An aspartate on a helix of the target, a PqqD family protein, was the most distinctive residue of the binding site, placing a negative charge among valine, isoleucine and phenylalanine side chains. A 116-residue nanobody directed at this site was mutated stepwise, and each mutant was compared with the baseline, the best design up to that point. All structures and binding effects described here, however plausible, were computed rather than measured.

Target sequence: MRLKDNLVLRKVAGQFVIVPVGKRVQEIPNTVYISSSAAFLWDYMKENEFTEEILTDKIMEHYTGVTRETVQEDIRQFLDVLRKNRILEKEPGESEPEGGTVRVVIRK

Starting nanobody sequence: QVQLVESGGGLVRTGGSLRLSCAASGSDLGILNAKWYRQAPGLQREWIATISFDGQADYASSVEGRFTGSRENEETVYLYLNNLEPEDTAVYYCEVRLFFRGKSYWGQGTQVTVSS

Structure prediction before any mutation:
């Protein structure tokens, strides 16, 4: 997995926000807020290909009092939100999500 | 030592509005999701809304269109209660789940009373 280009992370009014720039402005319709722990992962994800396992390892190394099972589940949910909001590059054979909801739709 | 505090309840007339607040403190991790529940006297606790870390909210059919959930920041969520009816009288609870922690945190509830 990898992030799409032309995305910047900003802190606005005490919240971390993924901000589309350039060609992404027309493509990404929703504002996406993330936690400070997800912002920690962003520093790695913006420069590297990654997997759930790689991101899970990063969290397990950085935080105490967490279990691998819970971290993996929460990473999946985080990545699903990024995918739903068109933040991730498509995998081969994948389609872009429609209207922030994954379903079969015919759009022009 | 995560502390969870609900607030914003009170007495309001039918048709009135309130804003409930749910704030988590004492953690270095943000809210993954917050769920709002209510419990009327003599009834079972009822799920009414879920607010996710990305600002998405889902609602029970009983409150959809009248209640609006929102996220203020990674530690605080709101529930706006509009067009209140006597049937909305209940203690309102917030359950939060923090990123990467394996347990939920509950507040003690905030009373909402709607008079005719």

Residues were numbered sequentially along each chain, not by an antibody scheme. In the starting model, that aspartate, target Asp74, formed a salt bridge with Arg97 of the binder's CDR3 loop. CDR1 lay against target Tyr63 and Gln77, CDR2 met target Ile34, Phe78 and Val81, and the framework reached target Gln15 and Ser36.

## Mutant 1: L32E+F99M

The predicted affinity of the L32E+F99M mutant decreased sharply. In the baseline, Leu32 of CDR1 rested against target Gln77, and Phe99 of CDR3 against target Ser35. The mutant could not be placed reliably on the target. A new carboxylate near an acidic helix and the loss of an aromatic ring were both plausible causes, but their effects could not be separated.

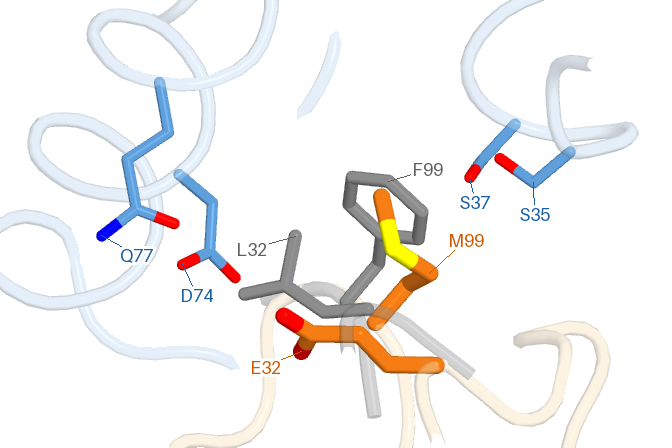
Binder mutations L32E+F99M are shown with target Ser35, Ser37, Asp74 and Gln77, with old side chains in gray, new ones in orange and target residues in blue. Dashes in these pictures mark polar contacts in a single prediction; the description keeps to bonds found in a majority of the models.

## Mutant 2: L29Y+D54V

When L29Y+D54V was introduced into the baseline, modelled binding declined steeply. Leu29 of CDR1 had contacted target Tyr63, and Asp54 of CDR2 had contacted target Val81. No dependable binding mode emerged, leaving it unclear whether the bulky phenol, the branched valine or both were responsible.

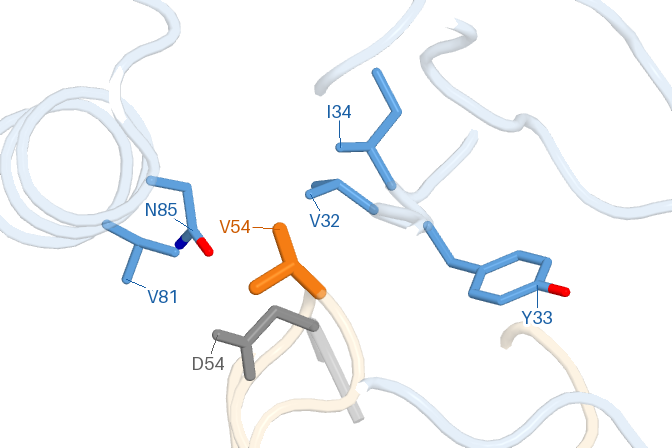
Binder mutation D54V is shown with target Val32, Tyr33, Ile34, Val81 and Asn85.

## Mutant 3: F99Y+F100W

The F99Y+F100W mutant was compared with the baseline, and its predicted binding was judged far worse. Binder Phe99 had touched target Ser35, while its CDR3 neighbour Phe100 had occupied a largely hydrophobic pocket formed by target Ser37, Ile59, Val66, Val71, Asp74 and Ile75. Both mutations enlarged an aromatic side chain, but without a reliable model of the complex, this mutant alone implicated neither in particular.

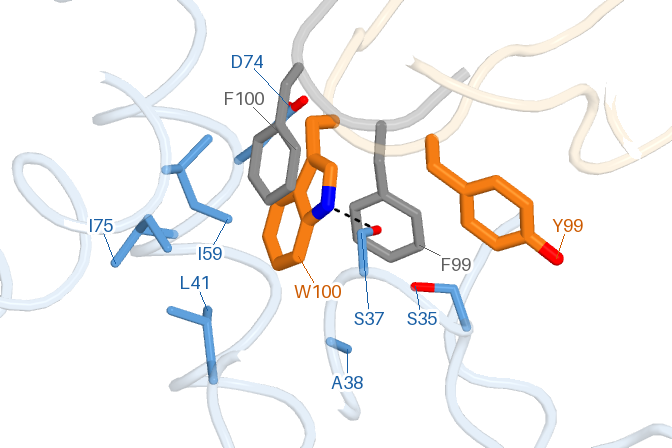
Binder mutations F99Y+F100W are shown with target Ser35, Ser37, Ala38, Leu41, Ile59, Asp74 and Ile75.

## Mutant 4: F99T

Against the baseline, F99T was predicted to lose on binding by a wide margin. The mutation replaced the ring lying against target Ser35 with a short, polar, branched side chain, and the binder's position became uncertain. Because the mutation was made alone, it suggested that binder Phe99 mattered more than its modest contact implied, perhaps by covering the target surface or supporting the shape of CDR3.

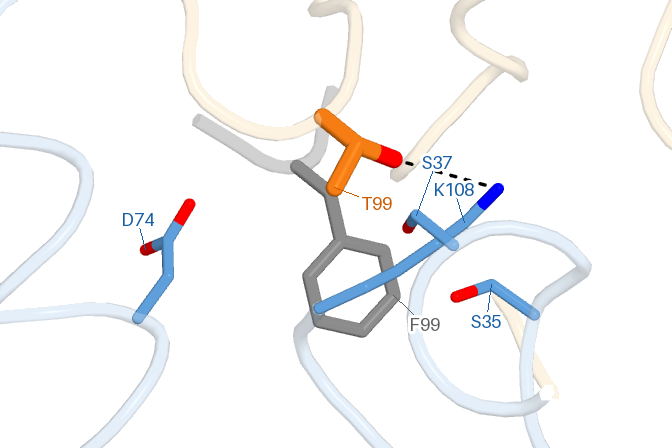
Binder mutation F99T is shown with target Ser35, Ser37, Asp74 and Lys108.

## Mutant 5: F100W

Given F100W alone, binding was expected to improve. Like the phenylalanine, binder Trp100 contacted target Ile59, Val71, Asp74 and Ile75 and hydrogen-bonded through its backbone to Asp74. It exchanged packing against target Ser37 and Val66 for packing against Ala38 and Tyr63, and added a hydrogen bond to Ser37. Elsewhere, the backbone of binder Leu29 bonded to target Ser37 and binder Arg71 met target Tyr33, while binder Arg101 lost its bond to the backbone of target Gly65.

The indole, a larger ring system carrying a hydrogen-bond donor, probably suited this hydrophobic pocket with a polar rim. The result also pointed to F99Y as the damaging mutation in mutant 3. F100W was carried forward.

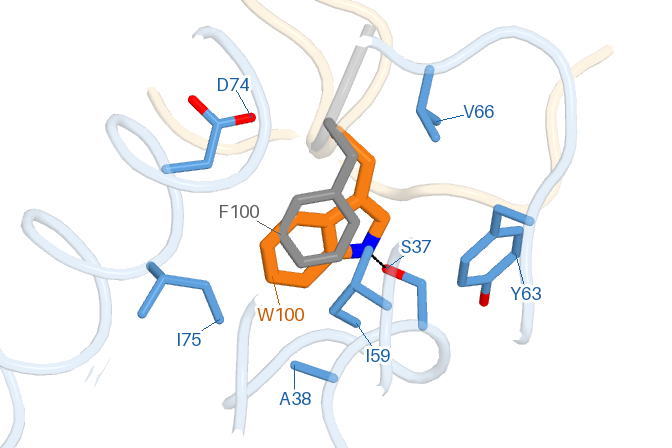
Binder mutation F100W is shown with target Ser37, Ala38, Ile59, Tyr63, Val66, Asp74 and Ile75.

## Mutant 6: D54L

The computed affinity of the D54L mutant decreased greatly. In the new baseline, binder Asp54 touched target Val81 and hydrogen-bonded to Asn85. Leucine kept the Val81 contact and reached target Val32, but could not form the hydrogen bond. Binder Arg71 also lost target Gln15 and Tyr33, and binder Leu32 lost target Asp74, despite some contacts gained in CDR3. The bulkier nonpolar side chain may have disturbed the seating of the binder beside the target strand.

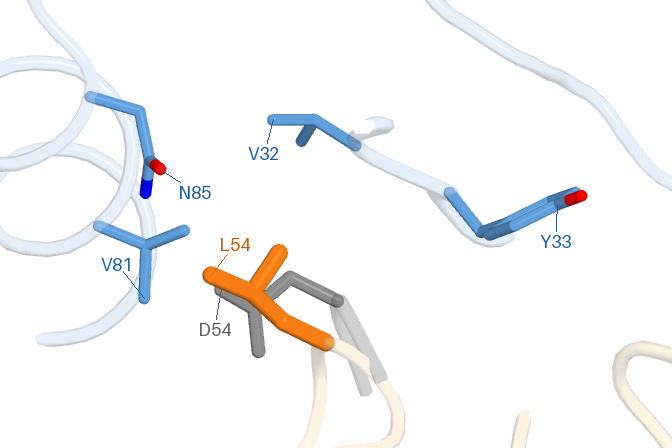
Binder mutation D54L is shown with target Val32, Tyr33, Val81 and Asn85.

## Mutant 7: L32T

When L32T was introduced, predicted binding declined severely. Binder Leu32 had lain across target Asp74 and Gln77, and the mutant yielded no trustworthy complex. Even polar side chains offer methylene groups for a leucine to pack against, and threonine was probably too short and too polar to use them.

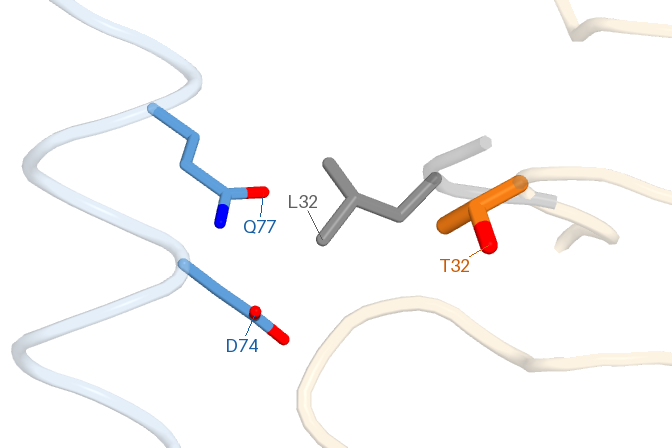
Binder mutation L32T is shown with target Asp74 and Gln77.

## Mutant 8: L32A

Set against the baseline, L32A was judged worse in modelled binding. Binder Ala32 made no lasting contact with the target, and the nanobody shifted. Binder Phe53 and Trp100 gained contacts, but binder Leu29, Asp54 and Arg71 lost interactions with target Ser37, Val81 and Gln15, respectively. Although the penalty was smaller than for threonine, both results suggested that leucine's nonpolar reach helped to position CDR1 on the helix.

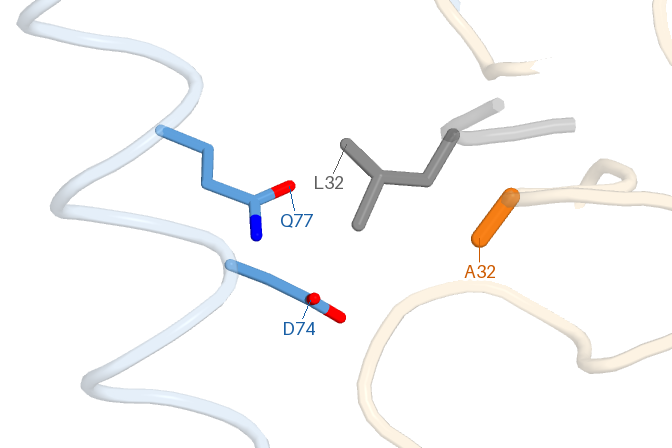
Binder mutation L32A is shown with target Asp74 and Gln77.

## Mutant 9: L29F+Q56S

Against the baseline, L29F+Q56S was predicted to win on binding. In CDR1, Phe29 retained the contact with target Tyr63 and packed against target Ser37, where Leu29 had made a backbone hydrogen bond. In CDR2, Gln56 had lacked a stable partner, and Ser56 only grazed target Lys84. Binder Glu74 and Arg101 gained hydrogen bonds to target Ser35 and the Gly65 backbone, respectively, while binder Trp100 lost target Ala38.

Aromatic packing against target Tyr63 offered a reasonable explanation, but neither mutation was tested alone. Both joined F100W in the baseline.

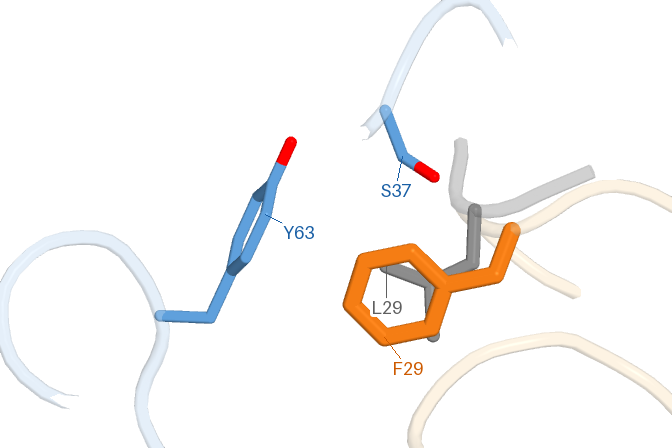
Binder mutation L29F is shown with target Ser37 and Tyr63.

## Mutant 10: R101H+G102R

Given R101H+G102R in CDR3, binding was expected to diminish. Binder Arg101 had hydrogen-bonded to the backbone of target Thr64 and Gly65, whereas His101 leaned on target Val66. Binder Gly102 had just brushed target Thr70, whereas Arg102 formed a salt bridge with target Glu73. Binder Asn73 and Trp100 gained packing, but binder Leu32, Asp54 and Glu74 lost interactions. The new salt bridge apparently did not offset the combined costs, which may have included the loss of glycine's flexibility.

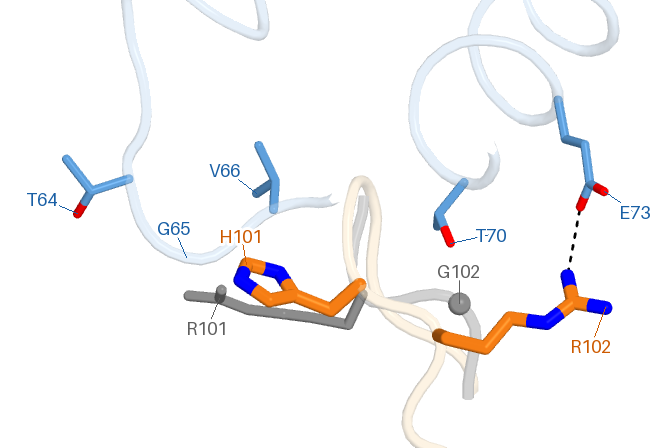
Binder mutations R101H+G102R are shown with target Thr64, Gly65, Val66, Thr70 and Glu73.

## Mutant 11: D54A

The predicted affinity of the D54A mutant increased. Binder Ala54 gave up the aspartate's contacts with target Val81 and Asn85 and formed a backbone-to-backbone hydrogen bond with target Tyr33. Binder Ser52 and Phe53 gained packing against target Val81 and Leu82, respectively, and the backbone of binder Gly30 bonded to target Ser37. Hydrogen bonds were lost from binder Trp100 to the target Ser37 side chain and from binder Arg101 to target Thr64 and Gly65.

A small side chain probably let CDR2 settle against the target strand. This would explain why alanine and leucine had opposite effects although both removed the charge. D54A was carried forward.

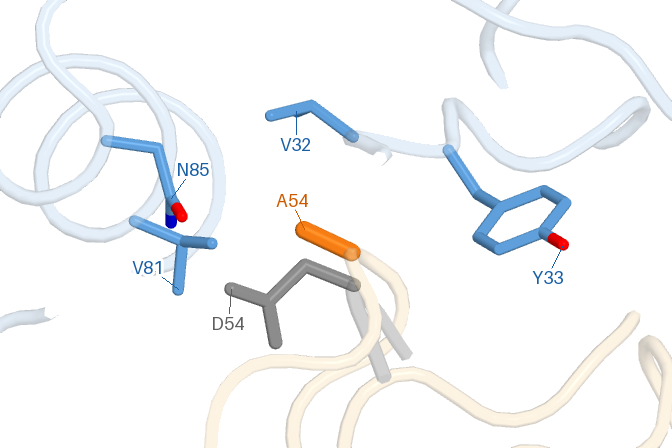
Binder mutation D54A is shown with target Val32, Tyr33, Val81 and Asn85.

## Mutant 12: N33D

When N33D was introduced into this baseline, computed binding declined sharply. Asn33 of CDR1 had hydrogen-bonded to target Gln77, and no reliable arrangement was found for the mutant. Aspartate is similar in size but lacks the amide donor, and its charge may have been repelled by target Glu73 and Asp74 on the same helix.

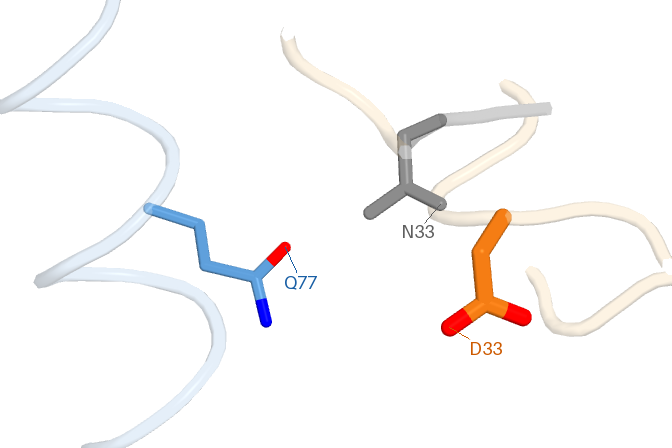
Binder mutation N33D is shown with target Gln77.

## Mutant 13: F99P

The F99P mutant was assessed against the baseline, and its predicted binding was far worse. By this stage, binder Phe99 contacted target Ser35, Ser37 and Phe78. Proline removed the aromatic ring and restricted the backbone, either of which could have disrupted CDR3, although the modelled complex was too uncertain to show how.

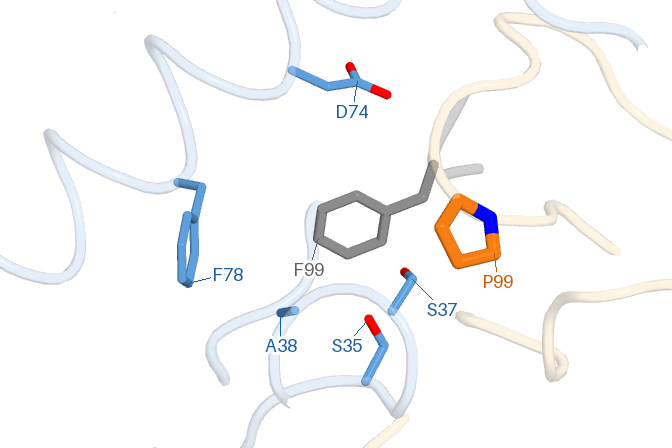
Binder mutation F99P is shown with target Ser35, Ser37, Ala38, Asp74 and Phe78.

## Mutant 14: F53I

Against the baseline, F53I was predicted to lose heavily on binding. Phe53 of CDR2 had covered target Ile34, Phe78, Val81 and Leu82, between the strand and the helix. The mutant had no well-defined placement. Hydrophobicity alone therefore seemed insufficient here, as branched isoleucine lacks the reach and flat face of a phenyl ring.

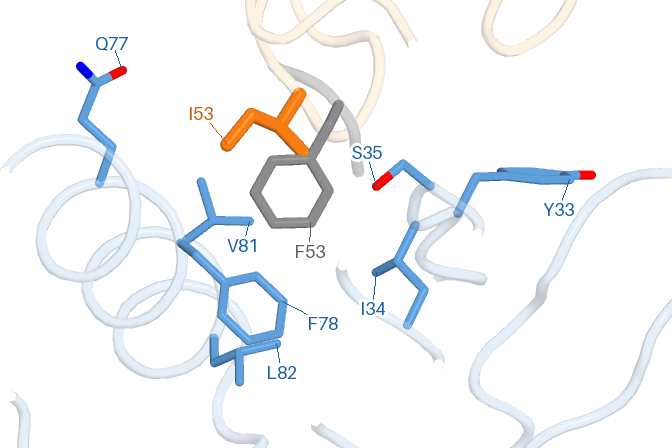
Binder mutation F53I is shown with target Tyr33, Ile34, Ser35, Gln77, Phe78, Val81 and Leu82.

## Mutant 15: R97H

Given R97H, weaker binding was expected. Arg97 of CDR3 had formed salt bridges with target Glu73 and Asp74, whereas His97 made only a hydrogen bond to Asp74. Contacts along target Tyr33 to Ser37 were also rearranged, with both gains and losses. The shorter, mostly neutral histidine probably complemented the acidic pair less well.

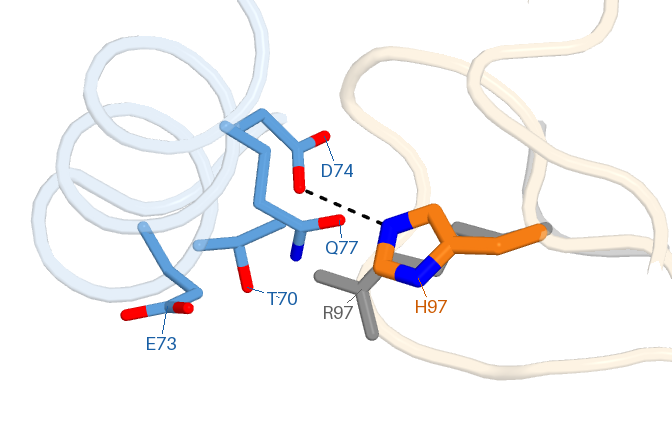
Binder mutation R97H is shown with target Thr70, Glu73, Asp74 and Gln77.

## Mutant 16: A57M

The modelled affinity of the A57M mutant decreased. Neither alanine nor methionine at this CDR2 position made a persistent target contact. Binder Gly30 and Phe99 lost their interactions with target Ser37, and binder Trp100 bonded to that serine's side chain instead of its backbone. Direct contacts did not explain the result.

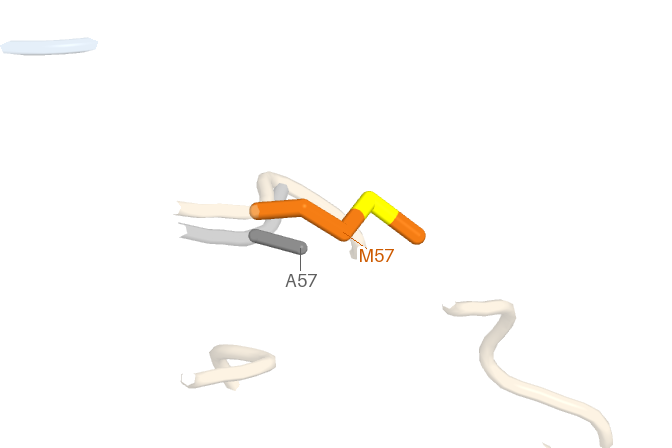
Binder mutation A57M is shown, with no target residue close enough to be drawn.

## Final design and target preferences

The best design was mutant 11, which carried L29F+D54A+Q56S+F100W. It was predicted to bind far better than the starting nanobody, and its interface was modelled with confidence.

Final nanobody sequence: QVQLVESGGGLVRTGGSLRLSCAASGSDFGILNAKWYRQAPGLQREWIATISFAGSADYASSVEGRFTGSRENEETVYLYLNNLEPEDTAVYYCEVRLFWRGKSYWGQGTQVTVSS

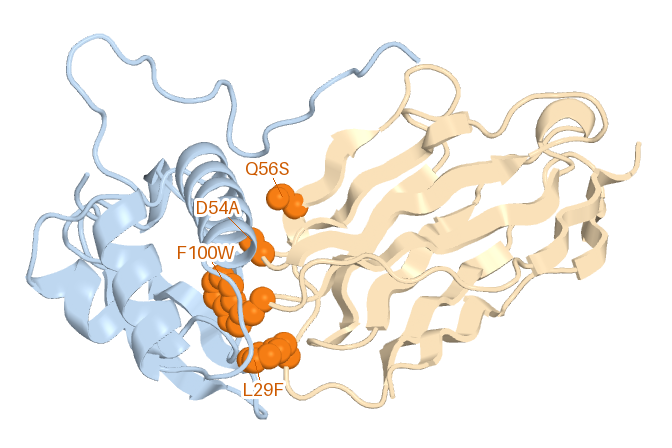
The whole final complex is shown with the target in pale blue, the binder in pale orange and the side chains that differ from the start as orange spheres.

The predictions favored an interface carried by aromatic binder residues: tryptophan at position 100 in the pocket lined by target Ile59, Tyr63, Val71 and Ile75, phenylalanine at 53 on the patch around target Phe78 and Val81, and phenylalanine at 99 beside target Ser35. Along the target helix bearing Glu73, Asp74 and Gln77, they favored a positive arginine at binder position 97, a nonpolar leucine at 32 and a neutral amide at 33. At binder position 54, they favored a small alanine, whose backbone paired with target Tyr33. Binder Phe29 and Ser56, the latter hydrogen-bonded to target Asn85 in the final model, were supported only as a pair.

The predictions disfavored shortening binder Leu32, making position 33 acidic, exchanging Arg97 for histidine, and placing leucine at 54 or methionine at 57. They were strongly against every tested replacement of binder Phe53 or Phe99, even where the new side chain remained hydrophobic or aromatic.